Scientist: The target is a DNA polymerase beta domain-containing protein from Burkholderiales.

Target sequence: MAVPRFILDRRDDIAALCRQHRARRLELFGSATRPDFSPETSDLDFVVDLPEDQPPGGYADAFFGLKQGLERLFDRPVDLLTDASLVNPYLRQRINAERVAVYGA

Starting minibinder: PLSDREIKRLIDKFLKKYRLKFSSPLKEELFGMFMRIMEYRGIEPSEETVEAFVRDVVAIVRR

A model of the two together, with the target as the first chain:
């Protein structure tokens, strides 16, 4: 799976957003990981590793702040998920097969 | 005490009330956030605490 150029072009901005909100890792999934992705019209989908060792109200601010920051950066809706939110095993398996890192180790 | 299903139903109710349209995985994330807050604060989940949580989410999203 390759990261599309329009994502790579904003790599420094993505890293700044992830650092601002204490994300450890951000992964792209869905149509954006495929060669037939339509960069002008498609929504973006990310899975984030966001530390839970912060006050729960701070966690919500970090999560939605990152989601909104990515939406502003790419000027489109962004789905932002964690592994805990992937409770449907068939959806989880599909996402795990296509996810590719865009920030972090 | 409210079951997980009842809490999720209440989250859906208040998301509709405040006109937020979230995907099913994002709703699962909201449920997890809510349950962590209740556990951290030692508060028993209720319709009132679910509505207060959803109002906080609305405030964050619409800021």

All structures and binding outcomes here come from computation, not measurement.

The binder's Pro25, in helix 2, rests against target Leu81. Is the binder predicted to attach better after Pro25Arg?

Colleague: No, about as before, so the start remains the current lead. Arginine keeps that contact and forms a salt bridge with target Asp79. Binder Glu29 meanwhile trades its hydrogen bond to target Tyr59 for one to Ser85, and the changes may cancel.

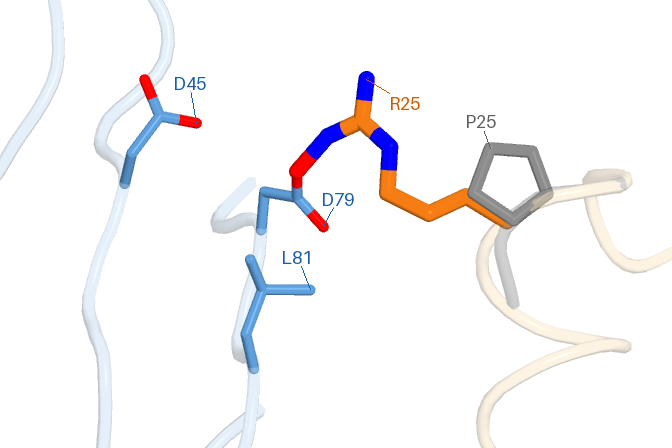
Pro25Arg, with the old side chain gray, the new one orange, and target Asp45, Asp79 and Leu81 blue. Only one of the repeated predictions is pictured each time, with dashes for its possible hydrogen bonds; the discussion ignores those that don't recur across predictions.

Scientist: Binder Ile60, in helix 3, touches target Ala60, Asp61 and Phe64. True or false: Ile60Ala strengthens predicted binding.

Colleague: True, predicted binding improves greatly, making this the current lead. Alanine touches the same residues, but the binder shifts, and its Glu29 gains hydrogen bonds to target Ser85 and the Thr82 backbone while losing Tyr59. The smaller side chain probably lets the helices settle more comfortably.

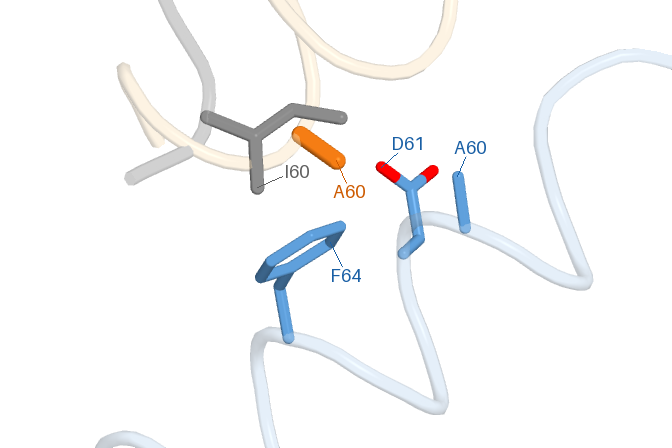
Ile60Ala beside target Ala60, Asp61 and Phe64.

Scientist: Binder Glu29, in helix 2, now hydrogen-bonds to target Thr82 and Ser85 and touches Phe63 and Leu81. If built, would Glu29Arg beat the current lead?

Colleague: Probably not; it is predicted to fall far short. The binder can no longer be placed reliably. Arginine may be too long, and it cannot accept hydrogen bonds as glutamate does.

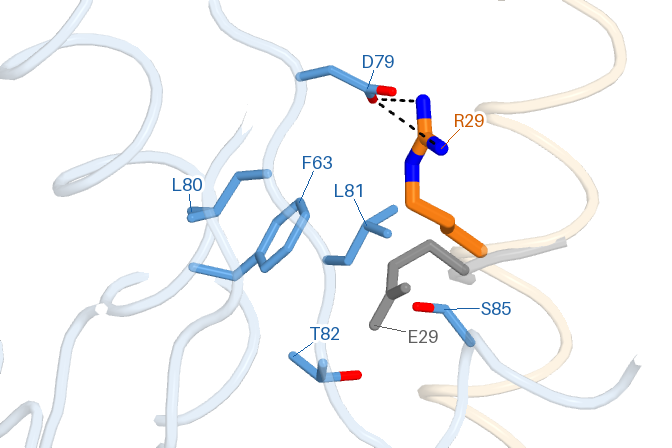
Glu29Arg near target Phe63, Leu81, Thr82 and Ser85.

Scientist: Binder Val61, in helix 3, sits against target Phe64. Does Val61Asn make the binder attach better?

Colleague: No, it is predicted to attach far less well. Asparagine only grazes target Phe64 and Gln68. A polar amide is probably a poor cover for the aromatic ring.

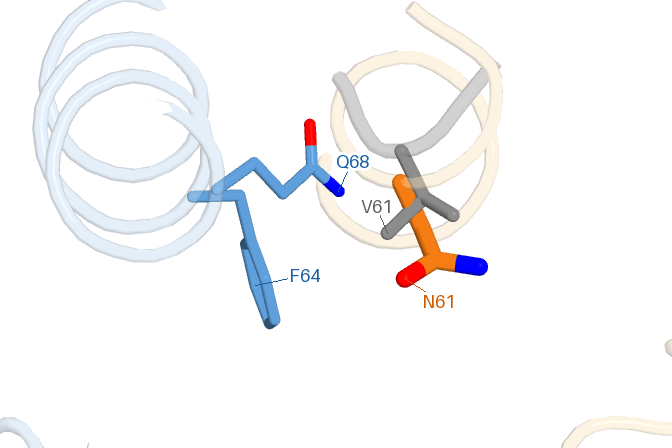
Val61Asn with target Phe64 and Gln68.

Scientist: Binder Arg41, in helix 2, hydrogen-bonds to the backbone of target Gln54 and leans on Pro56. True or false: Arg41Tyr strengthens binding.

Colleague: False; computed binding gets much weaker, with no dependable arrangement of the complex. A rigid ring likely cannot reproduce arginine's flexible reach to that loop.

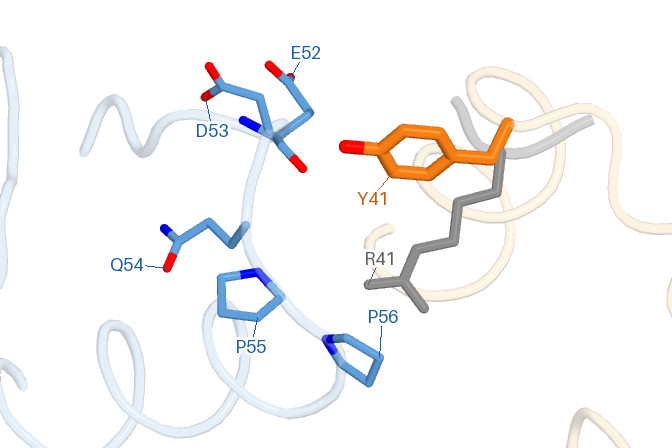
Arg41Tyr overlaid on the earlier pose, near target Gln54, Pro55 and Pro56.

Scientist: Would Arg41Leu, facing that same target loop, beat the current lead?

Colleague: Probably not; the prediction falls far short, again with uncertain placement. Leucine is nonpolar and its side chain donates no hydrogen bond, which suggests the bond to the target backbone matters.

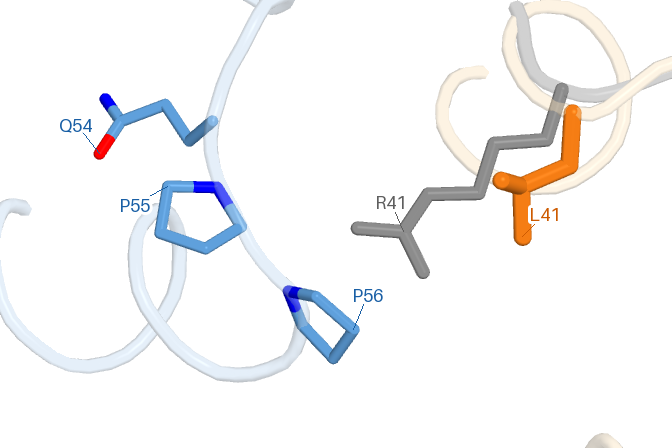
Arg41Leu overlaid on the earlier pose, near target Gln54, Pro55 and Pro56.

Scientist: Back to binder Glu29 and its bonds to target Thr82 and Ser85. Is attachment better after Glu29Phe?

Colleague: No, modelled attachment is far weaker. Phenylalanine touches target Phe63, Leu81, Thr82 and Ser85 without those hydrogen bonds, and binder Leu26 loses target Phe64. The ring may be bulky enough to disturb neighbouring packing.

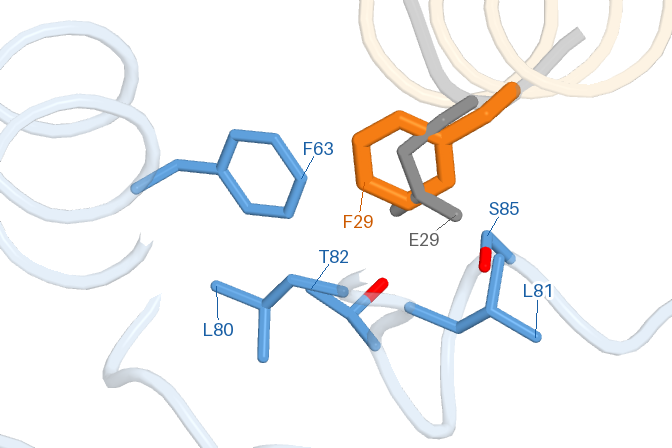
Glu29Phe among target Phe63, Leu81, Thr82 and Ser85.

Scientist: True or false: Glu29Arg with Arg41Gln, replacing the binder's hydrogen-bond partners for target Thr82, Ser85 and Gln54, strengthens binding.

Colleague: False; predicted binding gets much weaker, and no trustworthy pose emerges. Glu29Arg is very damaging alone, so glutamine's share is unclear.

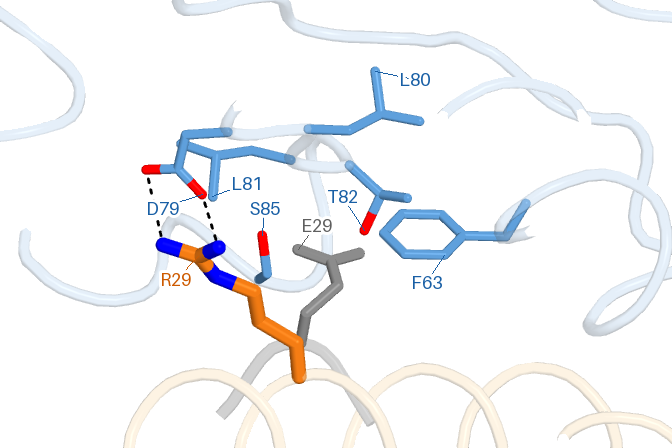
Glu29Arg from the paired variant, near target Phe63, Leu81 and Thr82.

Scientist: Binder Val57, in helix 3, contacts target Phe64. Would a Val57Met variant beat the current lead?

Colleague: Probably not; it is expected to fall far short. Methionine keeps target Phe64 and adds Ala60, while binder Leu26 reaches target Lys67. These contacts don't explain the loss, though crowding is possible.

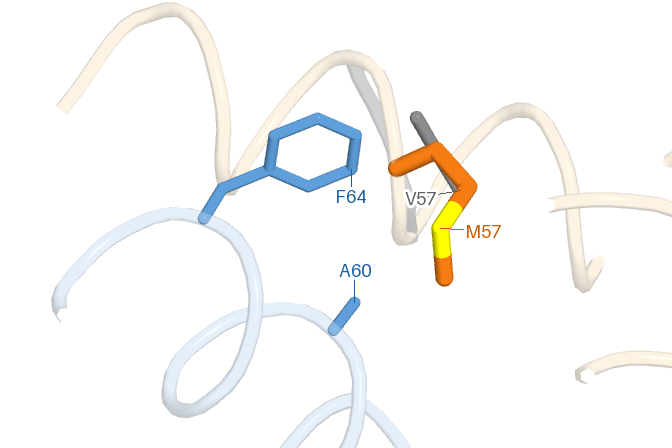
Val57Met beside target Ala60 and Phe64.

Scientist: Arg63, at the binder's tail, lies against target Asp61 and forms a salt bridge with it. Does Arg63Lys improve attachment?

Colleague: No, the prediction is about as before, so arginine stays. Lysine preserves the salt bridge, suggesting either positive side chain serves.

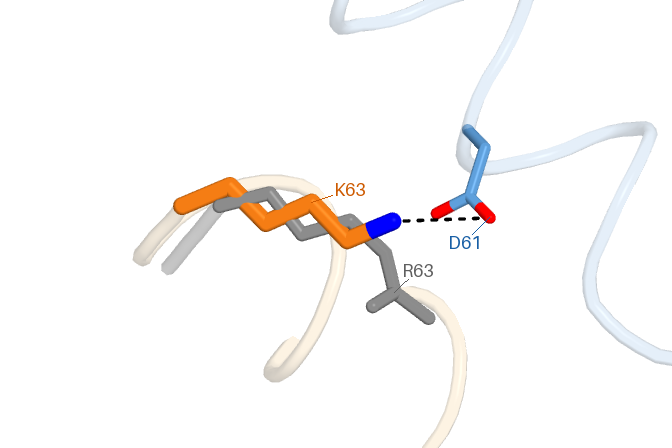
Arg63Lys with target Asp61.

Scientist: Binder Phe22, in a loop, touches target Phe64, while binder Arg41 holds the target's Gln54 backbone. True or false: Phe22Ala with Arg41Leu strengthens binding.

Colleague: False; computed binding is much weaker and the pose is uncertain. Arg41Leu alone could account for that, so Phe22Ala can't be judged.

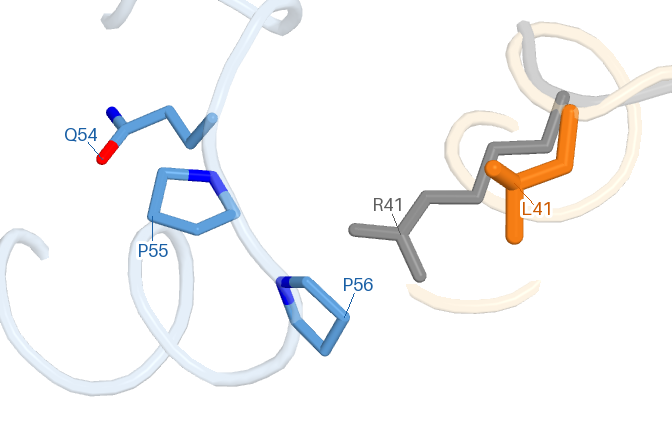
Arg41Leu from the paired variant, overlaid on the earlier pose near target Gln54 and Pro56.

Scientist: Binder Arg36, in helix 2, hydrogen-bonds to target Tyr59 and Thr82 and touches Ala84. If built, would Arg36Thr beat the current lead?

Colleague: Most likely, yes. It is predicted to bind better and becomes the current lead, retaining Ile60Ala. Threonine keeps only the contact with target Ala84, so contacts don't explain the gain. A compact side chain may simply fit more easily.

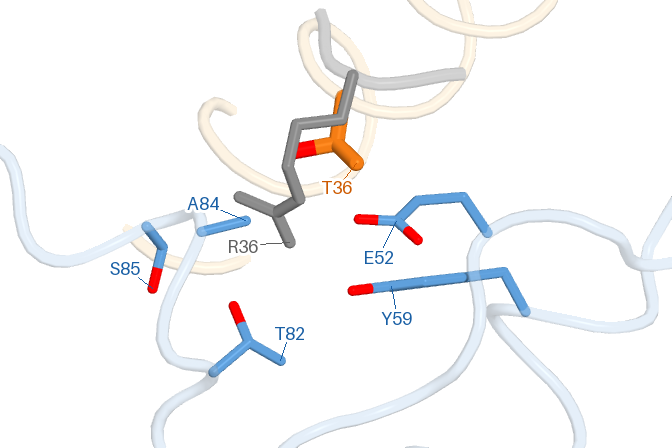
Arg36Thr near target Tyr59, Thr82 and Ala84.

Scientist: Binder Arg9, in helix 1, has no lasting target contact. Binder Glu29 touches target Leu81 and bonds to Ser85 and the Thr82 backbone. Is attachment better after Arg9Glu with Glu29Val?

Colleague: Yes, modelled attachment is better, and both edits join the current lead. Valine nestles against target Phe63, Leu81 and Ser85. Binder Thr36 gains target Glu52, and binder Arg41 gains target Pro56. A small nonpolar residue plausibly suits this partly hydrophobic patch, but neither edit can be credited alone.

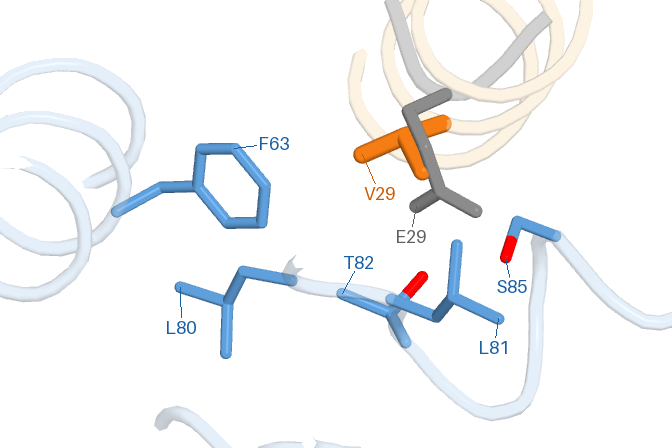
Glu29Val among target Phe63, Leu81 and Ser85.

Scientist: In binder helix 2, Leu26 lies against target Phe63 and Phe64, while binder Gly32 just brushes target Ala84. True or false: Leu26Gln with Gly32Ser strengthens binding.

Colleague: False; predicted binding gets weaker. Serine meets target Ala84 and Ser85, but glutamine leaves the rings and only skims target Lys67 and Asp79. Lost hydrophobic contact may be responsible, though the edits aren't separated.

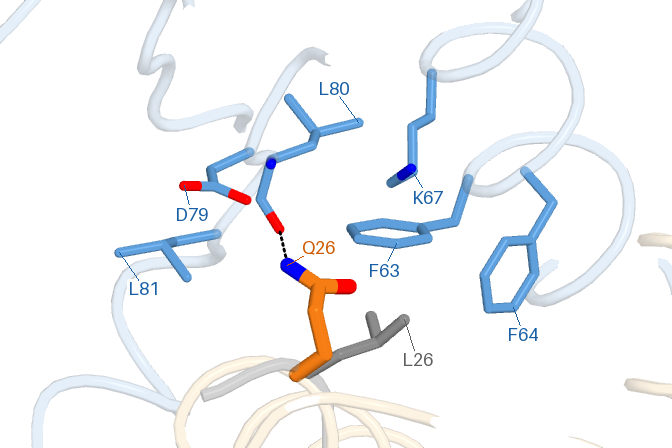
Leu26Gln near target Phe63, Phe64, Lys67 and Asp79.

Scientist: Binder Val29 touches target Phe63, Leu81 and Ser85, next to binder Leu26 on the phenylalanine rings. Would Leu26Gln with Val29Trp beat the current lead?

Colleague: Probably not; it is predicted to fall far short. Glutamine makes no stable contact, and tryptophan spans target Phe63, Phe64 and Leu81. Binder Met33 trades target Ala60 for Phe64, and binder Thr36 loses target Glu52. Excess bulk would fit the other large replacements at binder position 29, but either edit could contribute.

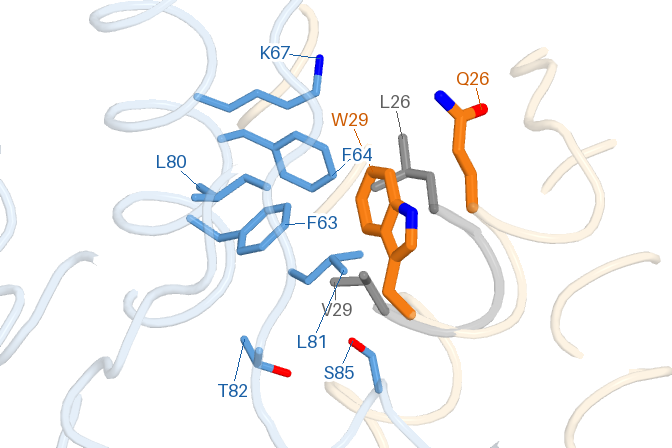
Val29Trp and Leu26Gln near target Phe63, Phe64 and Leu81.

Scientist: Binder Met33, midway along helix 2, contacts target Tyr59, Ala60 and Phe63. Does the binder attach better after Met33Leu?

Colleague: No, it is expected to attach less well. Leucine keeps target Tyr59 and Phe63 but loses Ala60, although binder Thr36 picks up target Tyr59. The branched side chain probably lacks methionine's reach.

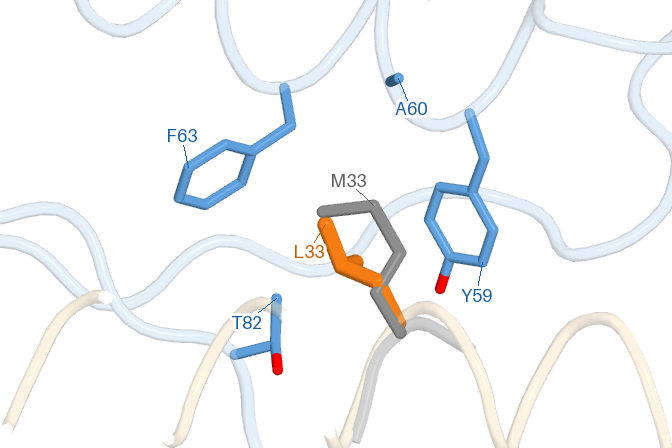
Met33Leu beside target Tyr59, Ala60 and Phe63.

Scientist: Binder Tyr40, late in helix 2, lies along target Glu52 and Asp53. True or false: Tyr40Asn strengthens binding.

Colleague: False; computed binding weakens. Asparagine hydrogen-bonds to the target's Glu52 backbone, and binder Glu28 gains target Ser85. That apparently doesn't replace the ring's broad contact with the loop.

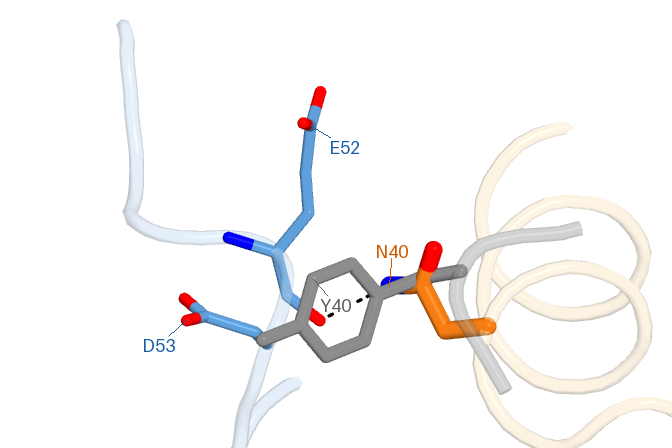
Tyr40Asn with target Glu52 and Asp53.

Scientist: Binder Thr36 now touches target Glu52. If built, would Thr36Tyr beat the current lead?

Colleague: Probably not; its predicted binding falls short. Tyrosine keeps target Glu52 and adds Tyr59 and Ala84. As with arginine here, a larger side chain touches more yet fares worse, which hints at limited room.

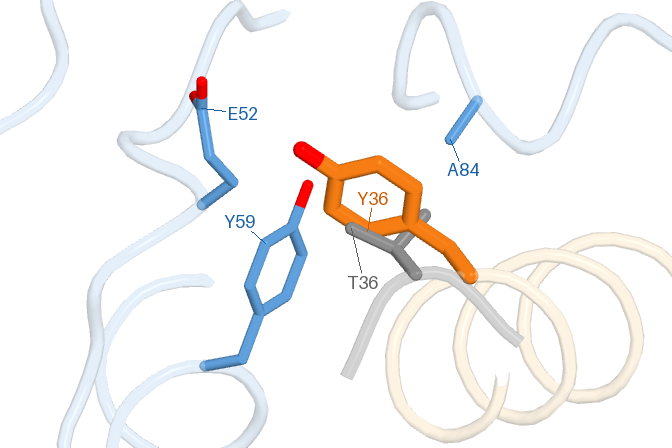
Thr36Tyr among target Glu52, Tyr59 and Ala84.

Scientist: Return to binder Met33, spanning target Tyr59, Ala60 and Phe63. Is attachment better after Met33Val?

Colleague: No, modelled attachment is weaker. Valine reaches only target Tyr59, again suggesting that this position needs length.

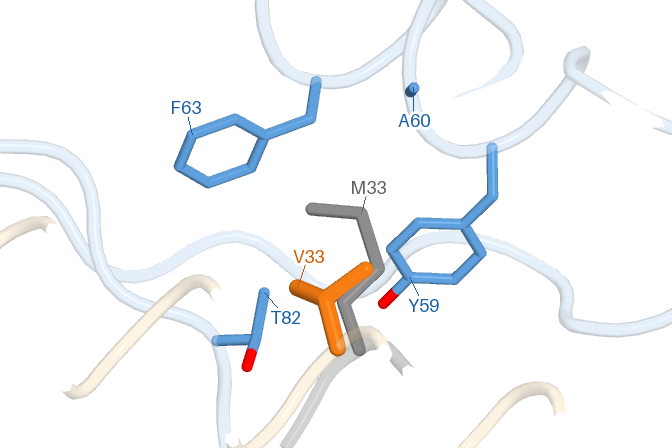
Met33Val near target Tyr59, Ala60 and Phe63.

Scientist: Which variant is best overall?

Colleague: The one carrying Arg9Glu, Glu29Val, Arg36Thr and Ile60Ala. It is predicted to bind far better than the start, with a confidently modelled interface.

Its sequence: PLSDREIKELIDKFLKKYRLKFSSPLKEVLFGMFMTIMEYRGIEPSEETVEAFVRDVVAAVRR

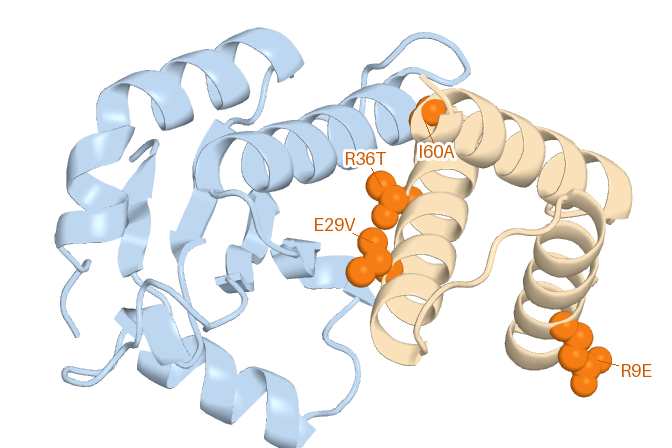
The final complex, target pale blue and binder pale orange, with side chains that differ from the start as orange spheres.

Scientist: What does this target want from a binder?

Colleague: The predictions favor closely fitted nonpolar cover over the target helix bearing Tyr59, Ala60, Phe63 and Phe64. Binder Phe22, Leu26, Val29, Leu30, Met33, Ile37, Val57, Ala60 and Val61 supply it. Size matters: the binder does best with long, flexible methionine at 33, valine at 57, and compact residues at 36, 60 and probably 29.

At the edges, they favor a ring at binder position 40 along target Glu52 and Asp53, and binder Arg41 reaching the target's Gln54 backbone. Either arginine or lysine at the binder's tail can pair with target Asp61.

They disfavor bulk at binder positions 29, 36 and 57, shortening Met33, replacing Arg41, and polar amides at 61 and possibly 26. Extra contacts alone are a poor guide to predicted binding.